# Fitting a minibinder to a Takahashivirus virion protein

The binder covers two neighbouring features of a virion protein from Takahashivirus: an exposed strand edge near the N-terminus and a largely hydrophobic face bordered by charged residues. Structures and binding effects here are all computed, so read each outcome as a prediction.

The target: MKLSFRAIKESLLNSINTIGTIIFTNERNLYIVGSNGQKLKISDLIVVESEDELNSLTEKIQNKLYLTKDNYKIYIWNGSIFKPITDGSNSKKRETITPLKGQSSFTVPFSFNTGGSLKIYRNGVFQDLNIDYTEDQNTNSILLKTPTDDDEIFTLIID

The starting 63-residue minibinder: NFNFDYEEEFEFTVEQIIEVLKEFGVEVEEDMSFNAVMAKTVLFFKDNEPDPEDFFEKLMEYQ

Predicted structure:
């Protein structure tokens, strides 16, 4: 993996959407590009010692960067969970699960962003977001319109 | 000197970033992951506020 760097005019900041890119502007600001294309000022970074301390914070600020020193990870608070800035959207995932009969929901076995990055096949048949299922980012799960039946196989993909 | 006009992108390996961090006096470990190197770089900019031009010009010496 390589670190990407761009030096651009501040007025062009929104043209760069590659996650993990460091951007230096003519106004001498430094940004990093987050998972939804957000431009997050490095000067606004919040540093904590551990993930335990991170999760214990009484105030969590949406779209702020957090860094845990004990394992050197960078997160963004999305309103519900701390999401690693380089996880999920930069890696391909494929998992197959077999939920129990009668389930109306299940947890996805990897992190995903709502809004169509996750593709679902039910017994090999592509499922349509907001028609066949909905997404719940708070629980990292999906909710099925039709509960599961015997021996169903779901294939879950980010590509 | 950087051209702030659109279109220039530079890419650097983990090894290149580690060497430059060492030259700026940042403590690094030999087998750091990419994410750890990125986090240390971000932390260095936050805490030490180096001139970004100096840092990235040094990186370009390893190209």
């Amino acid at each position: 993996m390589k670190l990407s760097f761009r030096a651009i005019k501040e007025s062009l900041l929104n043209s760069i959407n590659t996650i993990g890119t460091i951007i230096f502007t003519n106004e001498r600001n430094l940004y990093i590009v987050g998972s939804n294309g957000q431009k997050l000022k490095i000067s606004d970074l919040i540093v904590v010692e551990s993930e335990d301390e991170l999760n214990s914070l009484t105030e969590k600020i949406q779209n702020k960067l957090y860094l845990t020193k004990d394992n050197y990870k960078i997160y963004i608070w999305n309103g519900s969970i701390f999401k690693p800035i380089t996880d999920g959207s930069n890696s391909k995932k494929r998992e197959t699960i077999t939920p129990l009969k009668g389930q109306s929901s299940f947890t996805v076995p990897f992190s995903f962003n709502t809004g169509g990055s996750l593709k679902i096949y039910r017994n090999g048949v592509f499922q349509d977001l907001n028609i066949d299922y909905t997404e719940d980012q708070n629980t990292n799960s999906i909710l099925l319109k039709t509960p599961t039946d015997d021996d169903e196989i779901f294939t879950l993909i980010i590509d | 000197n950087f051209n702030f006009d659109y279109e220039e992108e530079f890419e650097f390996t983990v090894e290149q970033i580690i060497e430059v961090l060492k030259e700026f006096g940042v403590e690094v470990e030999e087998d750091m992951s990419f994410n750890a190197v990125m986090a240390k770089t971000v932390l260095f900019f936050k805490d030490n506020e180096p001139d970004p031009e100096d840092f990235f010009e040094k990186l370009m010496e390893y190209q």

Binder strand 1 pairs with the target's strand at L3 and F5. Helix 2 lies across target I32, I42, Y72 and I74, while helix 3 meets target F24, R28 and L30. Each round changes the best design so far, the incumbent. Residues belong to the binder unless marked as the target's.

## Round 1: F12Y, A39I, D51E, F56Y

F12 and F56 contact target F5, A39 sits against target Y72 and I74, and D51 forms a salt bridge with target R28. What are these changes likely to do to binding?

Result: Likely diminish it severely. No reliable bound structure emerges. Crowding at 39 or hydroxyls in a greasy site could be responsible, but the changes can't be separated.

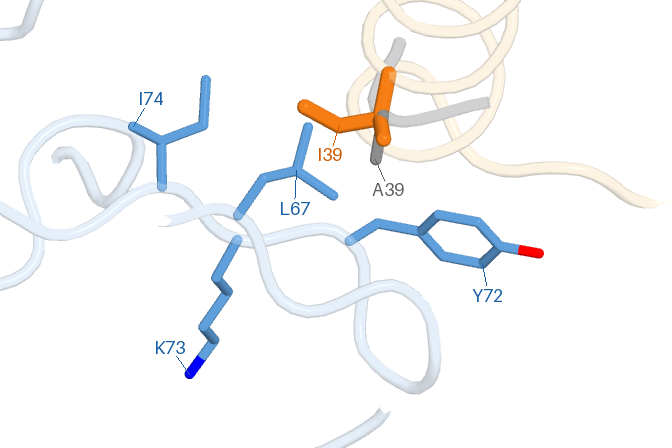
A39I beside target L67, Y72, K73 and I74, with the old side chain gray, the new one orange and target residues blue. In every panel, a dashed line is a polar contact in that particular model; the text counts only contacts that most of the models share.

## Round 2: N35L, K46V

N35 hydrogen-bonds to target T86, and K46 to the backbone of target S43 and L45. What do the replacements do to affinity?

Result: They lower predicted affinity sharply, leaving the binder's placement uncertain. Neither new side chain can hydrogen-bond, which may explain the loss.

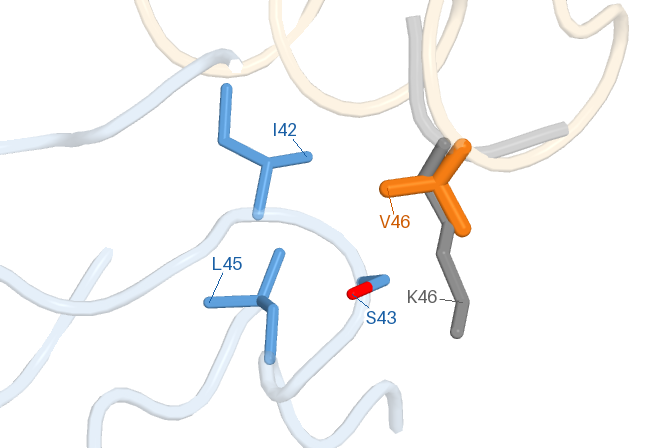
K46V with target I42, S43 and L45.

## Round 3: F34P, A36S

F34 covers target M1, K2 and L3, while A36 grazes target Y72. Is this variant stronger or weaker than the incumbent?

Result: Neither; it is predicted to bind equivalently and is set aside. P34 retains only target M1, but S36 hydrogen-bonds to the backbone of target N71 and Y72, perhaps compensating.

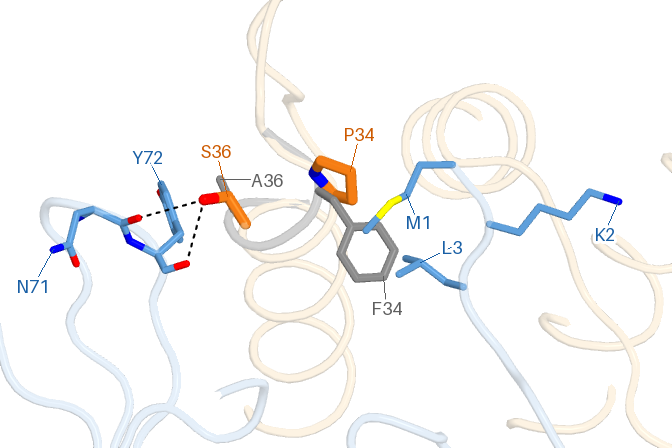
F34P and A36S with target M1, K2, L3, N71 and Y72.

## Round 4: F4Y, M38L, A39G

F4 spreads over target A7, I8 and F24 through N26. M38 meets target L3, I32 and T86, near A39's contact with target Y72 and I74. Do these changes weaken binding?

Result: No, predicted binding looks unaffected, and the incumbent stays. L38 trades target T86 for the more hydrophobic I22, while Y4 and G39 lose contact. Gains and losses may cancel.

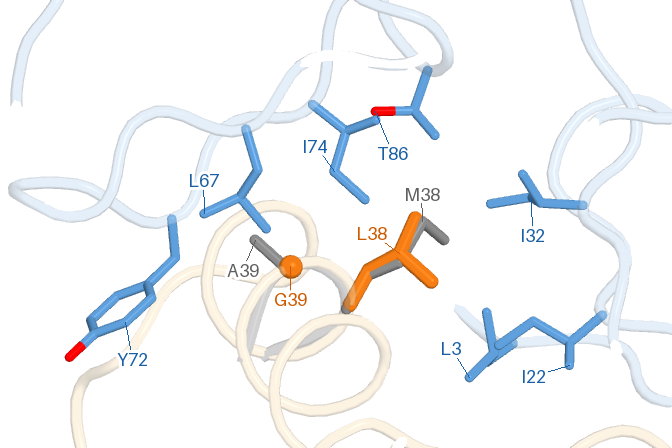
M38L and A39G among target L3, I22, I32, L67, Y72, I74 and T86.

## Round 5: F12W, L43I, D51N

F12 rests on target F5, L43 touches target V47, and D51 pairs with target R28. Would this variant hurt the binder's grip?

Result: Yes, it is expected to weaken binding. W12 keeps the old contacts and I43 shifts to target L67. Uncharged N51 gives up the salt bridge, one plausible cost.

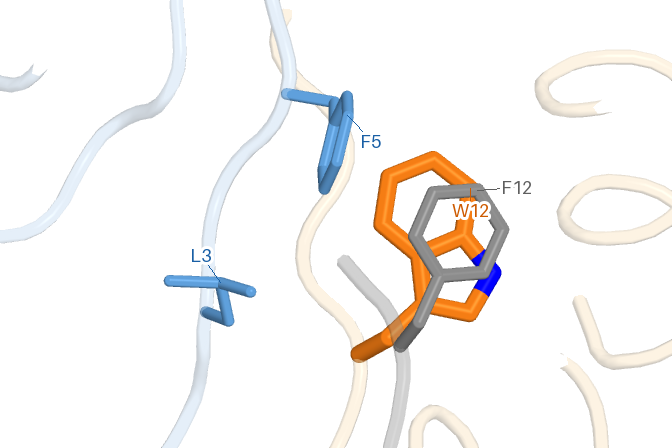
F12W next to target L3 and F5.

## Round 6: F10N, T13W, M38W

F10 pairs backbones with target F5, T13 touches target K2, and M38 nestles between target L3 and I32. Suppose we make these swaps: is that an upgrade?

Result: No, a major predicted downgrade, with no convincing complex. Tryptophan may be too large at 38, and asparagine is a poorer strand former than phenylalanine.

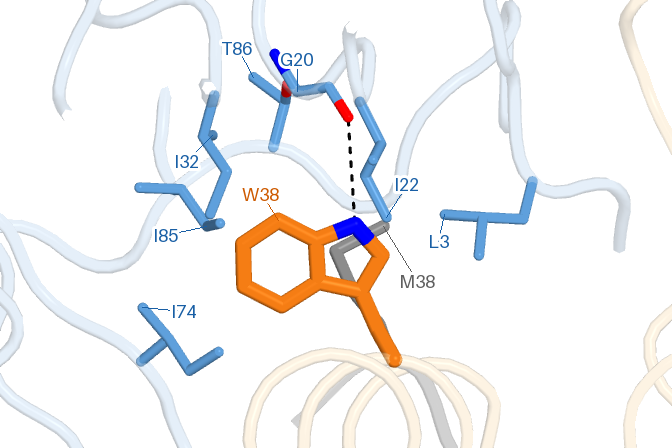
M38W among target L3, G20, I22, I32, I74, I85 and T86.

## Round 7: F4V, E11D, A39L, L43F

F4 lies on the patch around target F24, E11 touches target K2, A39 faces target Y72 and I74, and L43 meets target V47. What is the likely effect on binding?

Result: Likely a steep drop. The binder finds no dependable position. As in round 1, a larger residue replaces A39, hinting at limited room there.

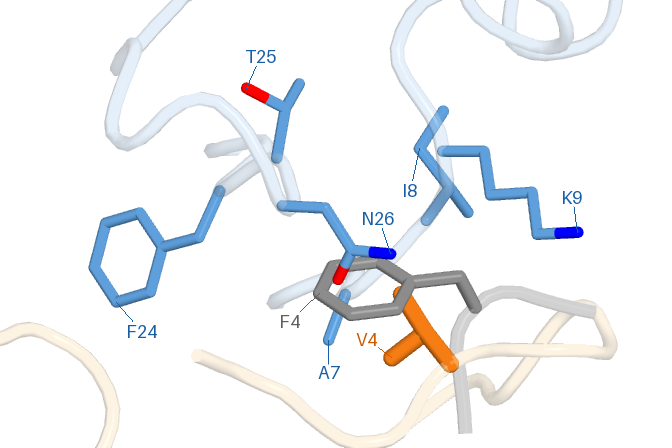
F4V with target A7, I8, K9, F24, T25 and N26.

## Round 8: E8F, E11P, N35E

E8's backbone hydrogen-bonds to target R6, E11 contacts target K2, and N35 bonds to target T86. What happens to affinity?

Result: Nothing meaningful; computed affinity holds steady and the incumbent remains. F8 keeps the backbone bond, which needs no particular side chain. P11 still touches target K2, and E35 rests against target T86 without the hydrogen bond.

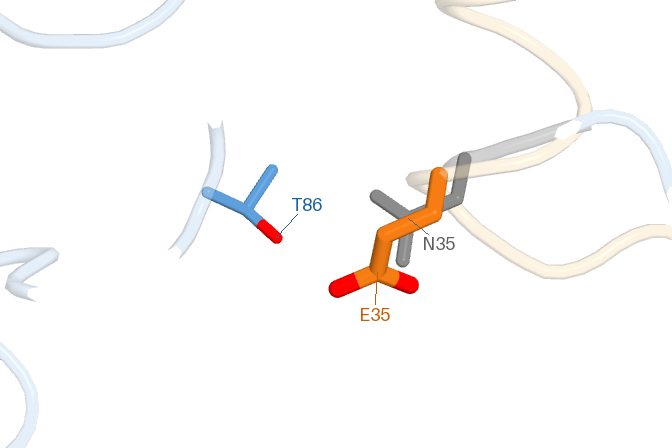
N35E beside target T86.

## Round 9: F10D, L43F

F10 pairs with target F5, and L43 leans on target V47. Which better describes the variant, stronger or weaker?

Result: A weaker binder, by prediction. Yet F43 adds target L67, K69 and Y72, and D10 keeps the backbone pairing. Aspartate's poor fit to strands may outweigh the added contact.

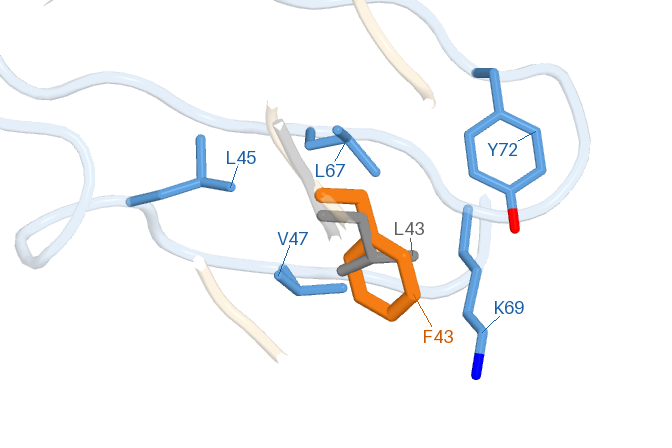
L43F with target L45, V47, L67, K69 and Y72.

## Round 10: F45E, P52F, E53D

F45 and P52 touch target L30. P52 and E53 touch target F24, and E53 also pairs with target R28. Do these changes weaken binding?

Result: Yes, in the model they do. E45 puts a charge against hydrophobic target L30, which is probably costly. F52 keeps both contacts and D53 its salt bridge, but D51's bridge to target R28 disappears.

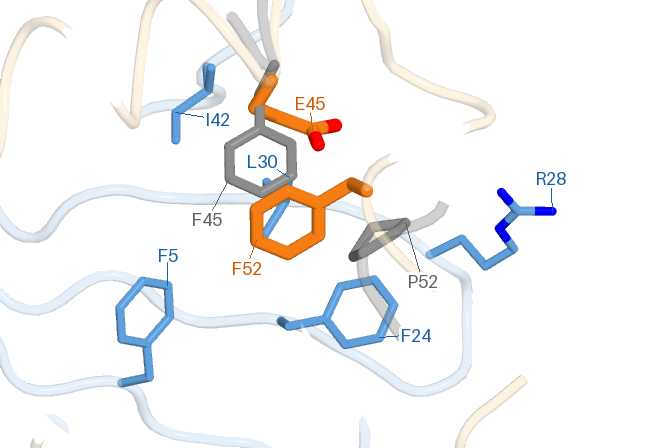
P52F and F45E with target F5, F24, R28, L30 and I42.

## Round 11: E7N, E9K, F34Y

E7 brushes target R6. E9 forms a salt bridge with that arginine and a hydrogen bond with target S4, while F34 covers target M1 through L3. Would this variant hurt the grip?

Result: No, it is predicted to improve it, and becomes the incumbent. N7 gains backbone pairing with target A7, Y34 keeps the old contacts, and K9 merely rests on target R6. Longer strand pairing may outweigh the lost salt bridge.

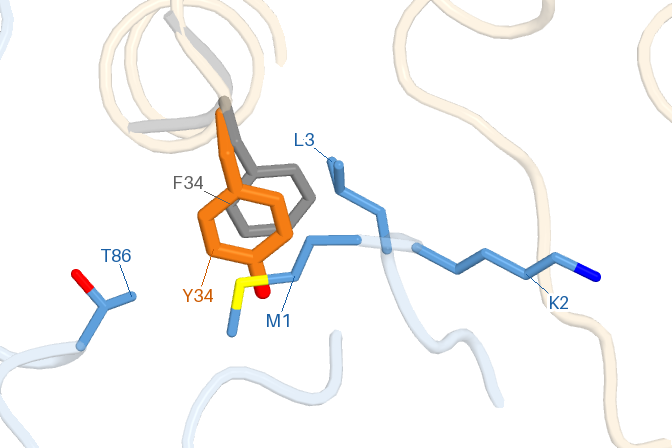
F34Y with target M1, K2, L3 and T86.

## Round 12: Y6P, F10Y, E11K, E27D

In the new incumbent, Y6 contacts target I8 and F24 through N26, and pairs backbones with target K9. F10 touches target F5, E11 touches target K2 and S4, and E27 has no lasting partner. Are these swaps an upgrade?

Result: No, a predicted downgrade. Y10 and K11 keep their contacts and D27 stays free, while P6 has only a backbone bond to target R6. Proline lacks both the aromatic ring and the backbone NH, making it a reasonable suspect.

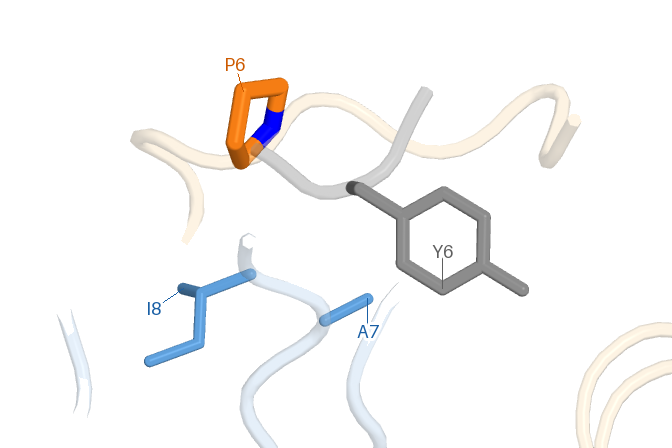
Y6P near target A7 and I8, with the old binder laid onto the new pose.

## Round 13: F45L, E49A

F45 rests on target L30, and E49 makes no consistent contact. What is this pair likely to do to binding?

Result: Likely enhance it, so both are carried forward. L45 reaches target I22 and I42 as well as L30, A49 skims target L30, and P50's backbone bonds to target R28. The smaller side chains may let the surfaces settle together.

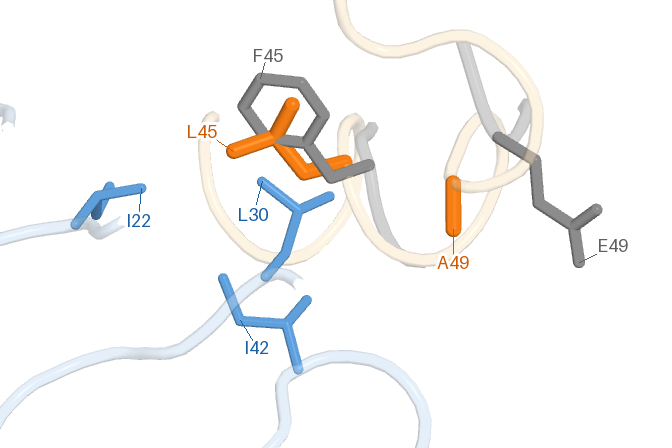
F45L and E49A with target I22, L30 and I42.

## Round 14: N7Y, F10T, K40Y, K46L

N7 now bonds to target R6 and touches target I8. F10 lies on target F5, K40 on target Y72, and K46 on target L45 and V47. What do the changes do to affinity?

Result: They greatly lower the modelled affinity. Y7 hardly reaches target R6, and T10 keeps its backbone pairing but packs against that arginine in place of target F5. Y40 stays on target Y72, and L46 meets target I42, S43 and L45. Lost packing at 10 may contribute, though the contacts don't explain so large a drop.

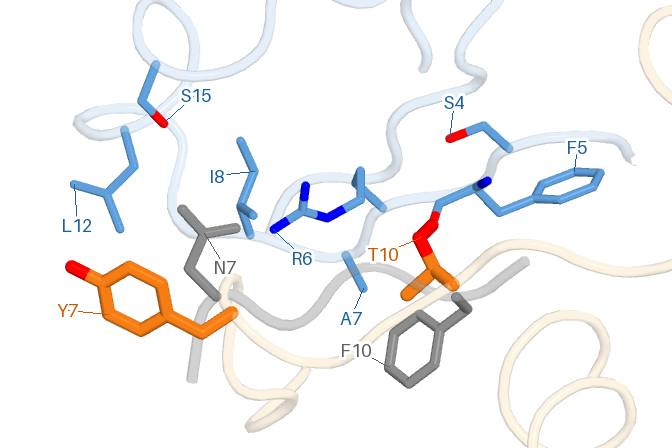
F10T and N7Y with target S4, F5, R6, A7, I8, L12 and S15.

## Round 15: F10Y, F12V, M38L

F10 and F12 both press on target F5, while M38 touches target G20, I32 and T86. Is the variant stronger or weaker?

Result: A stronger predicted binder, and the new incumbent. Y10 and V12 preserve pairing and packing, and L38 contacts target L3, I22 and I32. Leucine suits that hydrophobic cluster and valine suits a strand, but neither is tested alone. M38L was also part of round 4's tie.

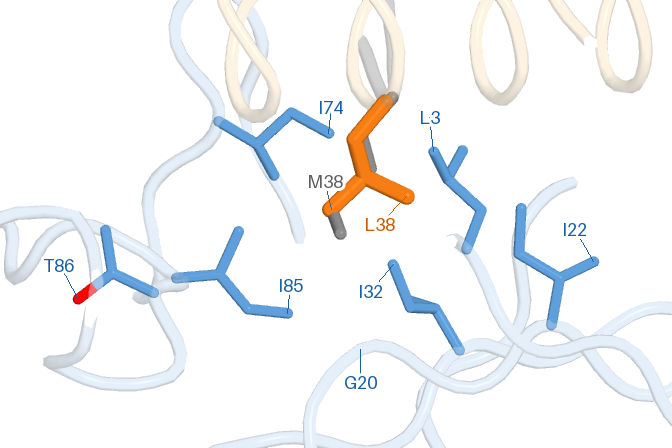
M38L among target L3, G20, I22, I32, I74, I85 and T86.

## Round 16: V14P, N35D, A36V, P52A

V14 pairs with target M1, N35 and A36 only skim target Y72, and P52 sits on target F24 and L30. N35 also lies near target T86. Do these changes weaken binding?

Result: No, they are predicted to strengthen it, and all are kept. P14 packs against target L3, D35 hydrogen-bonds to target T86, V36 engages target Y72, and A52 retains both contacts. Firmer contact at the start of helix 2 may account for the gain.

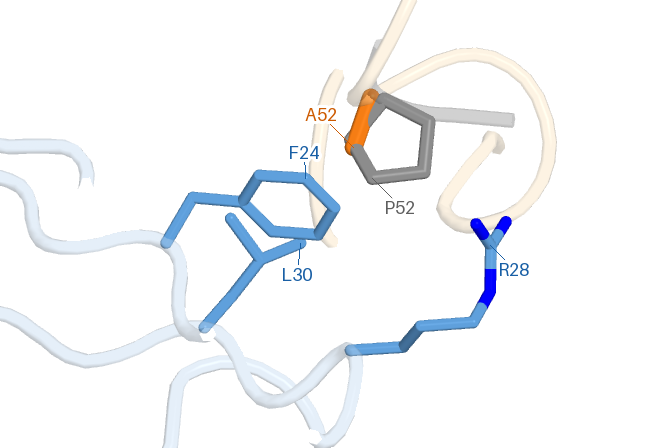
P52A with target F24, R28 and L30.

## Round 17: F4Y, E53D

F4 touches target A7 and F24. E53 touches target F24 and pairs with target R28. Would this variant hurt the grip?

Result: No, binding should hold steady in the model, so the incumbent stays. Y4 moves to target T25 and N26, while D53 keeps its contacts. Either acid apparently reaches the arginine.

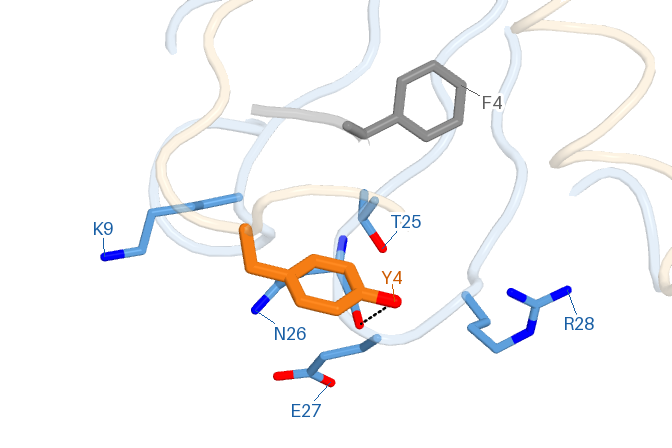
F4Y near target K9, T25, N26, E27 and R28, with the old binder laid onto the new pose.

## Round 18: Y6K, V12L, F56L

Y6 contacts target I8, K9, T25 and N26. V12 and F56 touch target F5, and F56 also meets target F24. Would these swaps be an upgrade?

Result: No, the prediction is more of a wash, and they are not kept. Both leucines preserve the hydrophobic contacts. K6 lets go of the target, so round 12's loss may involve more than a missing ring.

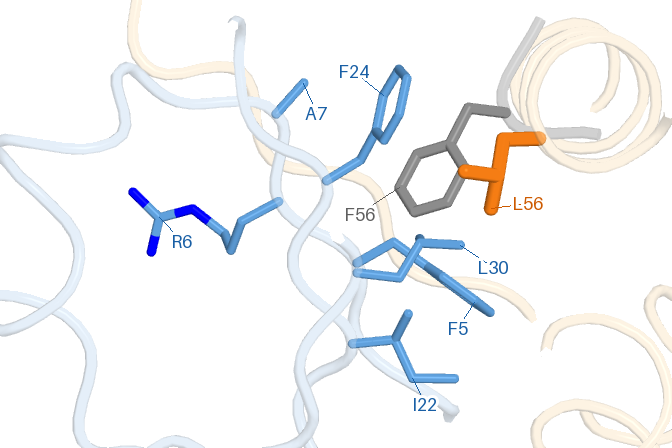
F56L with target F5, R6, A7, I22, F24 and L30.

## The final design

The best design comes from round 16. It combines the changes of rounds 11, 13, 15 and 16, has a confidently modelled interface, and is predicted to bind far better than the start.

Its sequence: NFNFDYNEKYEVTPEQIIEVLKEFGVEVEEDMSYDVVLAKTVLFLKDNAPDAEDFFEKLMEYQ

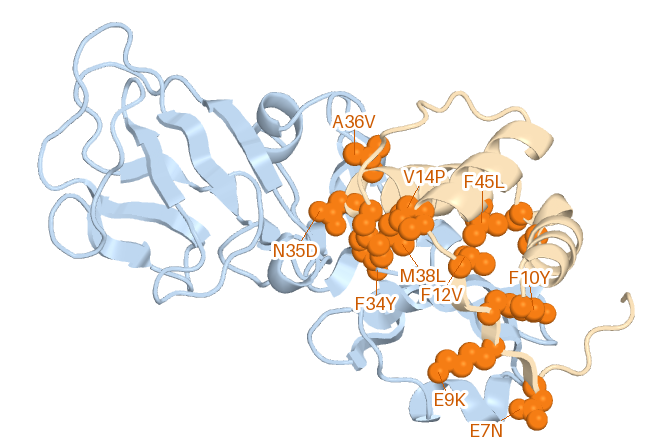
The whole final complex, with the target pale blue, the binder pale orange and side chains that differ from the start as orange spheres.

## What this target wants

The predictions favor a binder strand, positions 7 to 12, paired with target L3 through A7. They prefer an aromatic at 10 and a modest hydrophobic residue such as valine at 12, both against target F5.

On helix 2, they favor leucine at 38 and 45 for the hydrophobic face around target I22, L30 and I32, with a small residue at 39. Aspartate at 35 and valine at 36 suit target T86 and Y72. On helix 3, they favor a small residue at 52, an acid at 53 for target R28, and a hydrophobic residue at 56.

Designs predicted to bind worse carry bulk at 39 or 52, tryptophan at 38, larger aromatics at 12, small polar residues at 10, a charge at 45, or replacements for L43, K46 or D51. These are sensible things to avoid, though each was tried only alongside other changes.